# An antibody Fv against a Streptomyces NTF2 family protein

A tyrosine on a β-strand, offering both an aromatic ring and a hydroxyl group, marks this site on a nuclear transport factor 2 family protein from an unclassified Streptomyces. Nearby helices present a mix of charged and hydrophobic side chains.

Target sequence: MTPTSEPAREAEPLHIAKKYVSCYNDQNYDELTAILHPRSFRFSHHNRGVYAESAAEFVELLRRMGAEVFPDRRFTAIRSAHVFDDVVLLDTRWSGRPIVTVPGRFEAGTELVMYIKSLIVVDDGVISEIRDHN

Starting Fv: VH: QVQLVQSGAEVKKPGASVKVSCKASGYLFLLLEMHWVRQAPGQGLEWMGRIRVLTGFTKYAPRLQDRVTMTRDTSTSTVYMELSSLRSEDTAVYYCASYIYNDFYWGQGTTVTVSS VL: DVVMTQSPLSLPVTLGQPASISCKSSQSLLDSDGKDYLNWFQQRPGQSPRRLIYQASKRDPGVPDRFSGSGSGTDFTLKISRVEAEDVGVYYCLQIEHSRLLFGQGTRLEIK

Modelled complex:
Amino acid sequence: MTPTSEPAREAEPLHIAKKYVSCYNDQNYDELTAILHPRSFRFSHHNRGVYAESAAEFVELLRRMGAEVFPDRRFTAIRSAHVFDDVVLLDTRWSGRPIVTVPGRFEAGTELVMYIKSLIVVDDGVISEIRDHN
Amino acid sequence: QVQLVQSGAEVKKPGASVKVSCKASGYLFLLLEMHWVRQAPGQGLEWMGRIRVLTGFTKYAPRLQDRVTMTRDTSTSTVYMELSSLRSEDTAVYYCASYIYNDFYWGQGTTVTVSS
Amino acid sequence: DVVMTQSPLSLPVTLGQPASISCKSSQSLLDSDGKDYLNWFQQRPGQSPRRLIYQASKRDPGVPDRFSGSGSGTDFTLKISRVEAEDVGVYYCLQIEHSRLLFGQGTRLEIK
Repeated sequence: MTPTSEPAREAEPLHIAKKYVSCYNDQNYDELTAILHPRSFRFSHHNRGVYAESAAEFVELLRRMGAEVFPDRRFTAIRSAHVFDDVVLLDTRWSGRPIVTVPGRFEAGTELVMYIKSLIVVDDGVISEIRDHN
Repeated sequence: QVQLVQSGAEVKKPGASVKVSCKASGYLFLLLEMHWVRQAPGQGLEWMGRIRVLTGFTKYAPRLQDRVTMTRDTSTSTVYMELSSLRSEDTAVYYCASYIYNDFYWGQGTTVTVSS
Repeated sequence: DVVMTQSPLSLPVTLGQPASISCKSSQSLLDSDGKDYLNWFQQRPGQSPRRLIYQASKRDPGVPDRFSGSGSGTDFTLKISRVEAEDVGVYYCLQIEHSRLLFGQGTRLEIK
């Protein structure tokens, strides 16, 4: 019995993607910032019209969304994960109970559930891009 | 559905500043990306910048970045655009415009006239 | 930066005849999801712009079917199959990027 000399390279991007999910769920913004590319990170959720052009903006988006809209939001499950080179494709269940009403989208106090597909690009051990779709 | 209602026309002297407001109806305000676009008489549309309401983060057109400031007040569902050091070439109709959930909304426009 | 170039800049048209407006982008607008995020707007005299077409070819609700959009990548076209008097105005192509709006110069459509 010998220890594995090195984790598989394909698993490293998946580890980073799972760390993103855990940082998101724990609202651990310091650790989240540490795994985002400091200069080139970008986020998009095209079908929802939500964007951030930097790690700083993305972290602030998450802070404000948690503080003002979904204080208990989290990814409740990773339903599948696929790794292709430096890209991770996650299919997740997300939920949050909003504290404000946005007519036509969600109502305060009523749980919102989304099934989100995330394309996560890992570059030198940090995330350079997240593309969400649902 | 979002409606955008802008403040009234302004007449300014060169060197002054103008601050135009854009009030959004409905609770979609927090999710808005509000853009400002101006149109000088007889000219095309010029993008000035945008603010993401939730975060307050801005991006401005390079030509204007030294003179333009965009802010928001979430308690009144209002976005502001301020343009300083006005010149005659800043005479234009100023529009707020937003894009959300594959919908695009425009304010009615605010005429700003800069004259000596 | 991406540059959007329209032609023609002035388009006199006989009532009832077709009209065609070209928009060319200096860089491809095709997104990784396979869609072209190009919009066409109409601005009637004295009015705010109104969107006609999104994602290169999809009509906004309430837009007459005589308006159609086509193209992909760098070359896009707005067509009006039969021009009506109410179509007078300026037409803009617009790329909606998540951080900027990039407009073409506009095409003024007039009835001759």

All structures and effects on binding are computed by a model, not measured. H: and L: denote the binder's heavy and light chains, each numbered sequentially, and unprefixed residues belong to the target. Each mutant is made from and compared with the parent sequence, the best design up to that point.

## The light-chain loops and the target's strands

The CDR-L3 replacements L:p.His98Tyr and L:p.Ser99Arg together are predicted to be severely damaging. In the parent sequence, L:His98 lies against His46 and Tyr51 and hydrogen-bonds to both, while L:Ser99 bonds to Glu53. The mutant cannot be placed reliably on the target. Larger side chains may not fit this polar patch, but neither can be blamed individually.

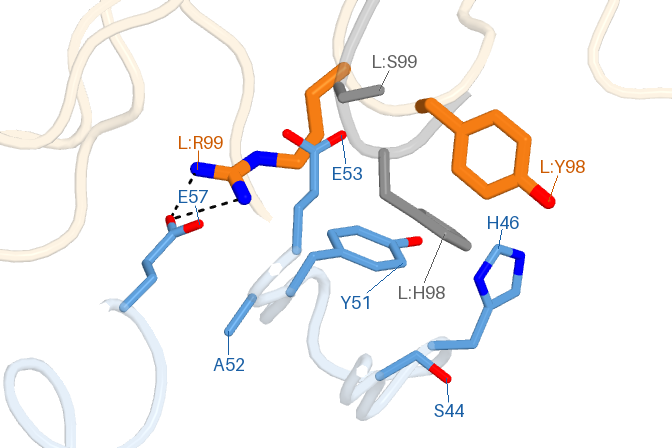
L:p.His98Tyr and L:p.Ser99Arg near His46, Tyr51 and Glu53, with old side chains gray, new ones orange and target residues blue. These views use one predicted model apiece and draw its polar contacts as dashes; the text follows the consensus of the predictions, so the two can differ.

In CDR-L1, L:p.Ser32Asp is predicted to be neutral. The serine's hydrogen bond to Arg131 becomes a salt bridge, whose benefit may be offset by the cost of stripping water from a carboxylate. Serine stays.

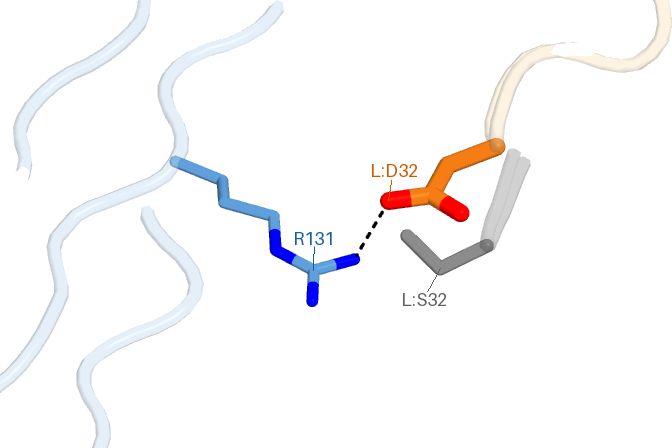
L:p.Ser32Asp beside Arg131.

## The heavy chain around Tyr51 and Glu57

A mutant combining H:p.Thr55Ala and H:p.Tyr99Lys scores far below the parent sequence, and no dependable binding mode emerges. H:Thr55 in CDR-H2 normally rests on the helical residues Glu60 and Leu61, whereas H:Tyr99 in CDR-H3 has no consistent target partner. Alanine could leave a gap, or lysine could unsettle its loop.

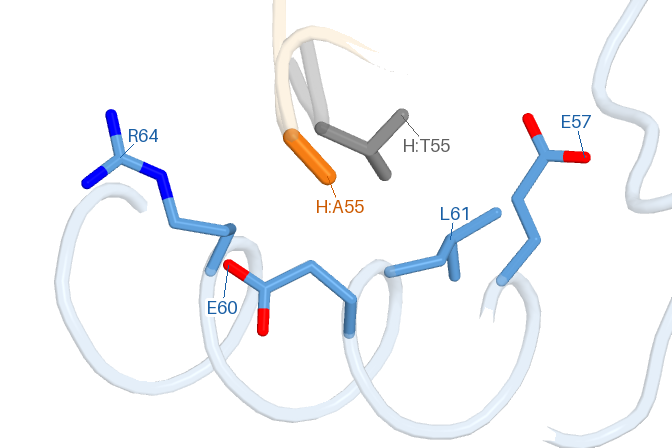
H:p.Thr55Ala, overlaid on the parent pose, near Glu60, Leu61 and Arg64.

Pairing H:p.Arg52Met with H:p.Tyr99Ile is predicted to be deleterious. H:Arg52 in CDR-H2 lies against Tyr51 and forms a salt bridge with Glu57, but methionine only grazes them. H:Arg50 switches its salt bridge from Glu53 to Glu57, and H:Ile99, like the tyrosine, makes no lasting contact. Losing a polar group at H:52 is a plausible cause, although the isoleucine may contribute.

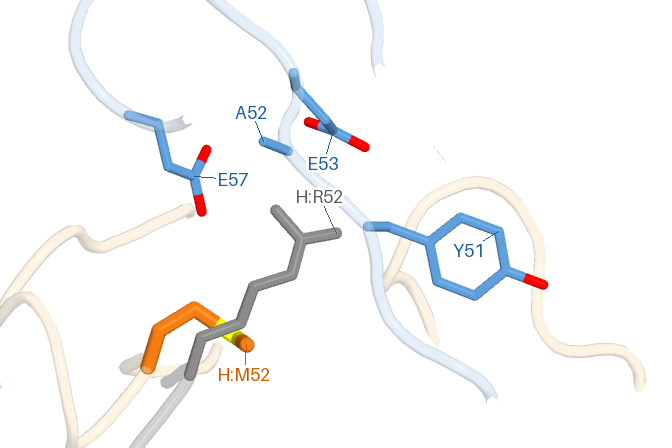
H:p.Arg52Met with Tyr51, Glu53 and Glu57.

The CDR-H1 mutant H:p.Glu33Pro scores far below the parent sequence. Its placement is uncertain, and H:Glu33 has no stable target contact to lose, so contacts do not explain the result. Proline, which restricts the backbone and lacks an amide hydrogen, may distort the base of the loop.

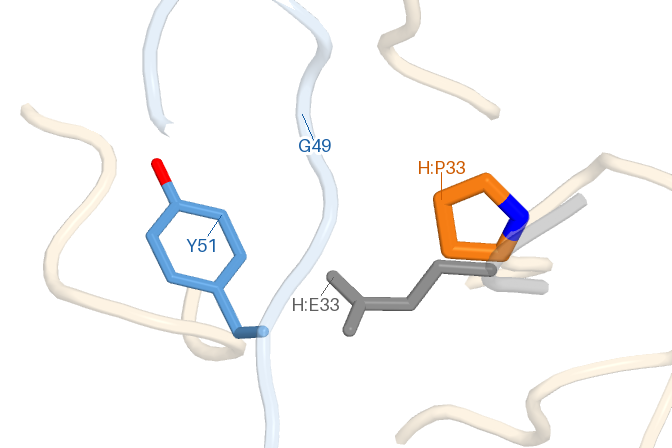
H:p.Glu33Pro near Gly49 and Tyr51.

On its own, H:p.Arg52Leu is predicted to be highly deleterious. The arginine's contacts with Tyr51 and Glu57 give way to a poorly defined complex. Leucine, like methionine, offers a carboxylate no hydrogen-bond donor, which suggests that hydrophobic bulk is not enough here. The starting Fv remains the parent sequence.

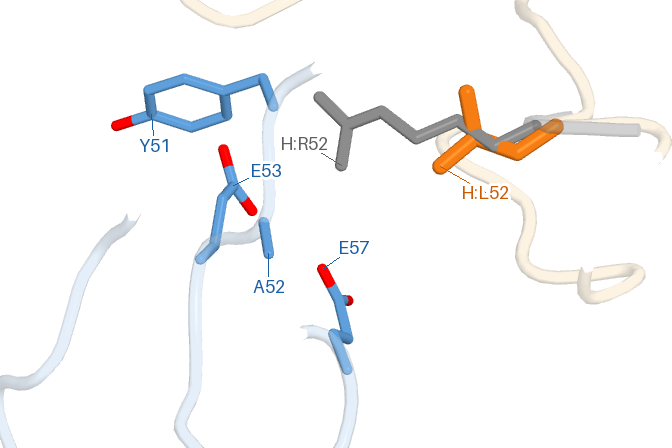
H:p.Arg52Leu with Tyr51, Glu53 and Glu57.

H:p.Glu33Gln is predicted to be strongly advantageous and enters the parent sequence. The glutamine itself only brushes Tyr51, but its neighbors rearrange. H:Arg50 moves from Glu53 to Glu57, and H:Arg52 trades its Tyr51 contact and Glu57 salt bridge for a hydrogen bond to the Gly49 backbone. H:Tyr99 gains a bond to the His46 backbone. Because the size of the side chain hardly changes, the likely benefit is the removal of a negative charge close to an acidic part of the target.

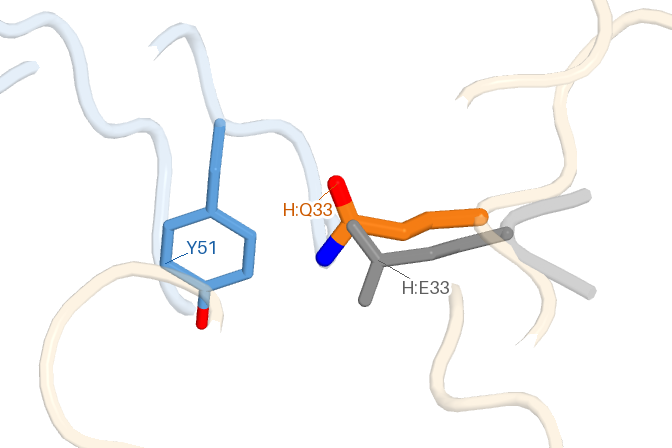
H:p.Glu33Gln beside Tyr51.

## The flanks at Asn47, Glu68 and His133

With H:p.Asn102Gly in CDR-H3, the mutant scores below the parent sequence. H:Asn102 sits against Asn47, and their backbones share a hydrogen bond. Glycine keeps only a faint contact, and H:Leu31 loses touch with Phe106. Glycine could in principle make the same backbone bond, so the asparagine side chain probably helps hold the loop in position. It is retained.

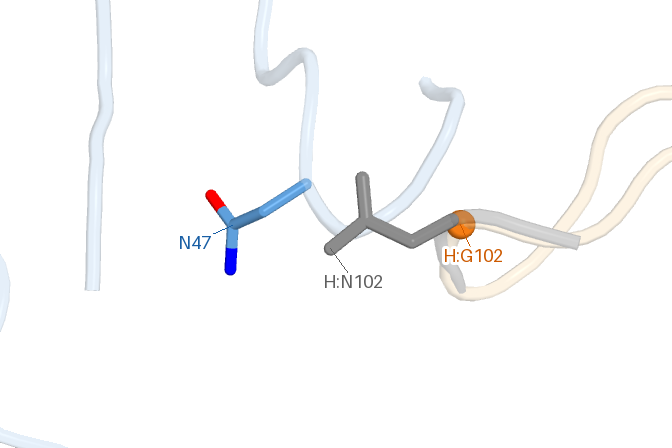
H:p.Asn102Gly beside Asn47.

In CDR-H1, H:p.Leu30Lys is predicted to be beneficial and is carried forward. Leucine scarcely reaches Glu68, whereas the longer, positively charged lysine forms a salt bridge with it, and H:Leu28 gains contact with Val100. These gains apparently outweigh the loss of the H:Tyr99 bond to His46 and of packing by H:Leu31 against Phe106 and H:Asn102 against Asn47.

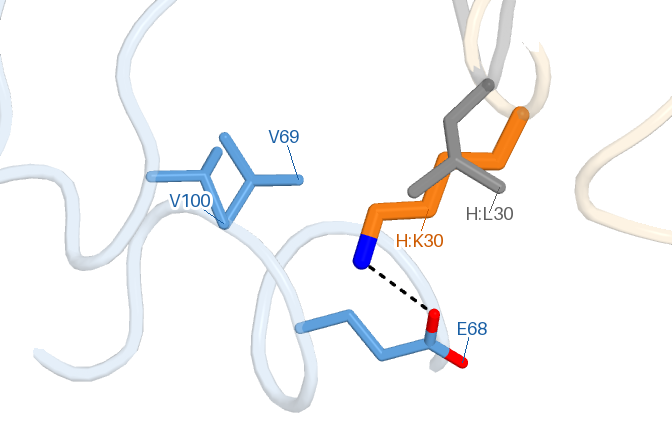
H:p.Leu30Lys with Glu68, Val69 and Val100.

The CDR-L1 replacement L:p.Asp33Met scores level with the parent sequence and is not adopted. Aspartate touches His133 and hydrogen-bonds to it, while methionine gives up the bond and lies across both His133 and Lys117. Elsewhere, H:Tyr99 recovers its bond to the His46 backbone, but L:Asp31 loses a salt bridge with Arg131. The exchanges seem to cancel.

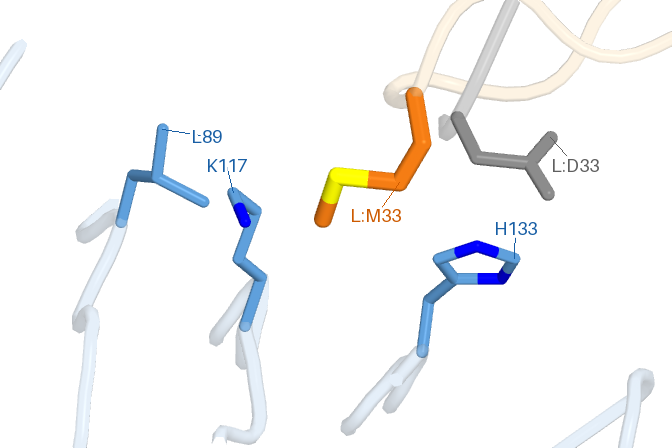
L:p.Asp33Met with Leu89, Lys117 and His133.

## The helical face from Ala56 to Met65

For H:p.Phe57Arg in CDR-H2, the effect is predicted to be severely damaging. The phenyl ring covers Ala56, Glu57 and Glu60, and with arginine no convincing complex is found. Although the glutamates might seem to invite a positive charge, this surface appears better served by a flat ring against its nonpolar atoms.

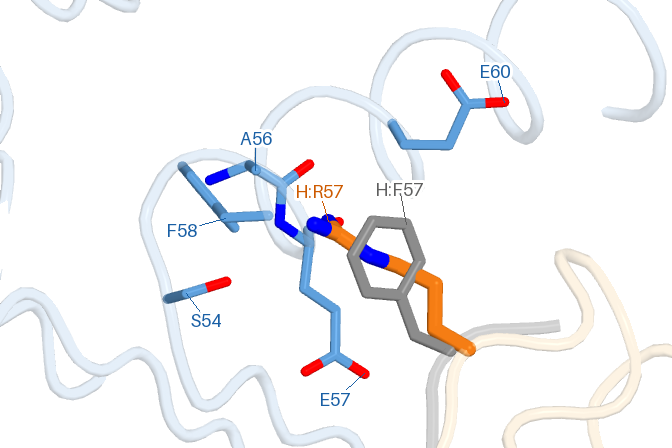
H:p.Phe57Arg, overlaid on the parent pose, near Ala56, Glu57 and Glu60.

Together, H:p.Leu31Arg and H:p.Gln33Glu score far below the parent sequence. H:Leu31 normally leans on Met65 and H:Gln33 skims Tyr51, but the mutant's contacts cannot be assigned with confidence. Restoring glutamate reverses an earlier large gain and could account for the drop, so the cost of a charge beside Met65 remains unknown.

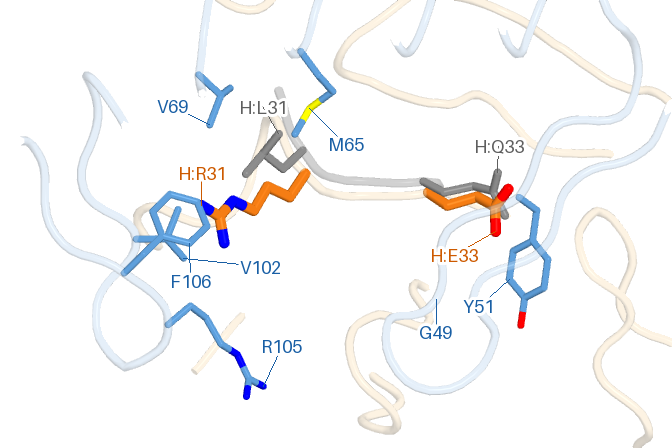
H:p.Leu31Arg and H:p.Gln33Glu, overlaid on the parent pose, near Tyr51, Met65 and Phe106.

H:p.Thr55Leu is predicted to be strongly deleterious. Leucine meets Glu57 instead of Glu60 and Leu61, and the interface shifts. H:Leu54 reaches Leu61 but loses its backbone hydrogen bond to Arg64, H:Arg50 returns to Glu53, and H:Leu28 leaves Val100. H:Lys30 also approaches the like-charged Arg64. Leucine is probably too long for the space that threonine fills.

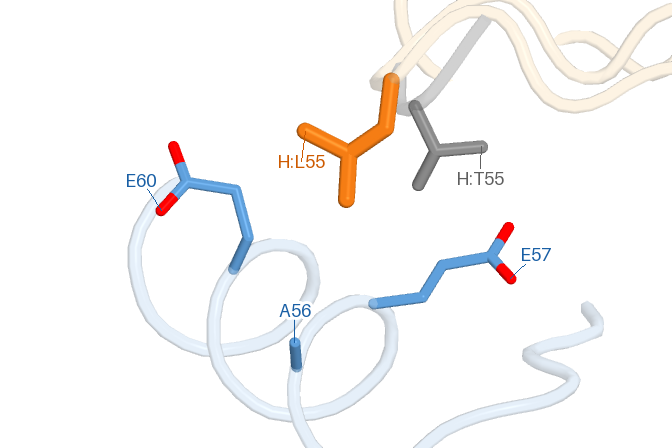
H:p.Thr55Leu near Ala56, Glu57 and Glu60, with the parent binder overlaid on the mutant pose.

## Between the strands and the helices

The light-chain pair L:p.Tyr37Phe and L:p.His98Val scores far below the parent sequence. L:Phe37 preserves the tyrosine's contact with His46. L:His98, which by now lies against Arg42 and hydrogen-bonds to it, becomes a valine touching Tyr51 and Glu53. Among other shifts, L:Asp31 loses its salt bridge with Arg131 and H:Arg50 swaps Glu57 for Glu53. The missing histidine bond may matter, but so may the missing tyrosine hydroxyl.

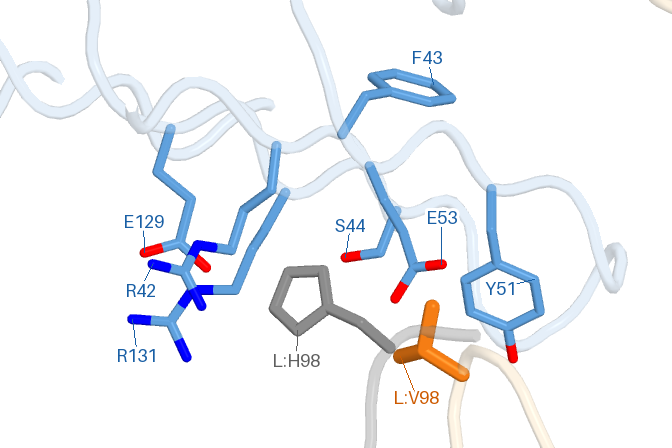
L:p.His98Val with Arg42, Tyr51 and Glu53.

In CDR-H2, H:p.Arg52Asn with H:p.Thr55Val scores above the parent sequence, and both replacements are kept. Asparagine hydrogen-bonds to Glu57, where arginine bonds to the Gly49 backbone. Valine, close to threonine in shape, holds Glu60 and Leu61 and adds Arg64. H:Gln33 now settles against Tyr51 and bonds to its backbone, while H:Leu54 gains Leu61. A compact donor and a small hydrophobic group may let the loop sit more snugly, though the credit cannot be divided between them.

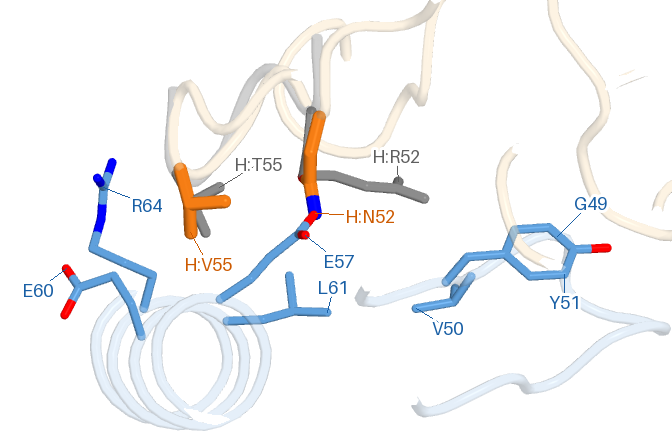
H:p.Arg52Asn and H:p.Thr55Val with Gly49, Tyr51, Glu57, Glu60, Leu61 and Arg64.

## The interface as a whole

The best design carries H:p.Leu30Lys, H:p.Glu33Gln, H:p.Arg52Asn and H:p.Thr55Val. It scores far above the starting Fv, and its interface is predicted with confidence.

Final Fv: VH: QVQLVQSGAEVKKPGASVKVSCKASGYLFKLLQMHWVRQAPGQGLEWMGRINVLVGFTKYAPRLQDRVTMTRDTSTSTVYMELSSLRSEDTAVYYCASYIYNDFYWGQGTTVTVSS VL: DVVMTQSPLSLPVTLGQPASISCKSSQSLLDSDGKDYLNWFQQRPGQSPRRLIYQASKRDPGVPDRFSGSGSGTDFTLKISRVEAEDVGVYYCLQIEHSRLLFGQGTRLEIK

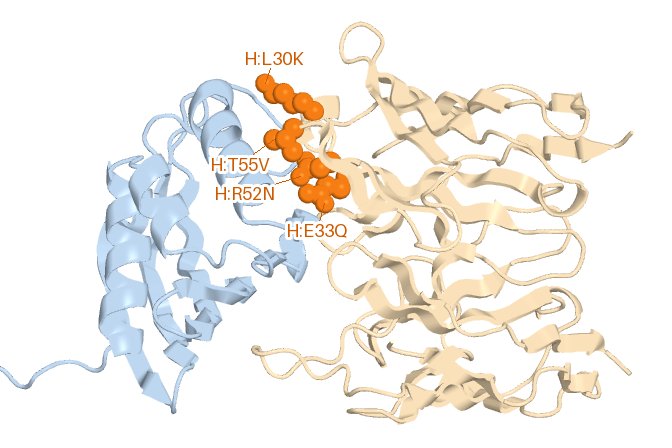
The final complex, with the target pale blue, the binder pale orange and side chains that differ from the start as orange spheres.

Around Tyr51 and Glu57, the predictions favor a neutral amide at H:33 and a hydrogen-bond donor at H:52, with H:Arg50 supplying the salt bridge. Along the helix, they favor a small β-branched residue at H:55, an aromatic ring at H:57 and a positive charge at H:30 facing Glu68. Asparagine suits H:102 beside Asn47. The polar L:His98 and L:Ser99 also seem worth keeping for Arg42 and Glu53, although that evidence comes only from combined replacements.

The predictions disfavor glutamate or proline at H:33, a purely hydrophobic residue at H:52, leucine at H:55, arginine at H:57 and glycine at H:102. They also give no automatic reward for complementary charge: a new salt bridge accompanies a gain at Glu68 but makes no clear difference at Arg131.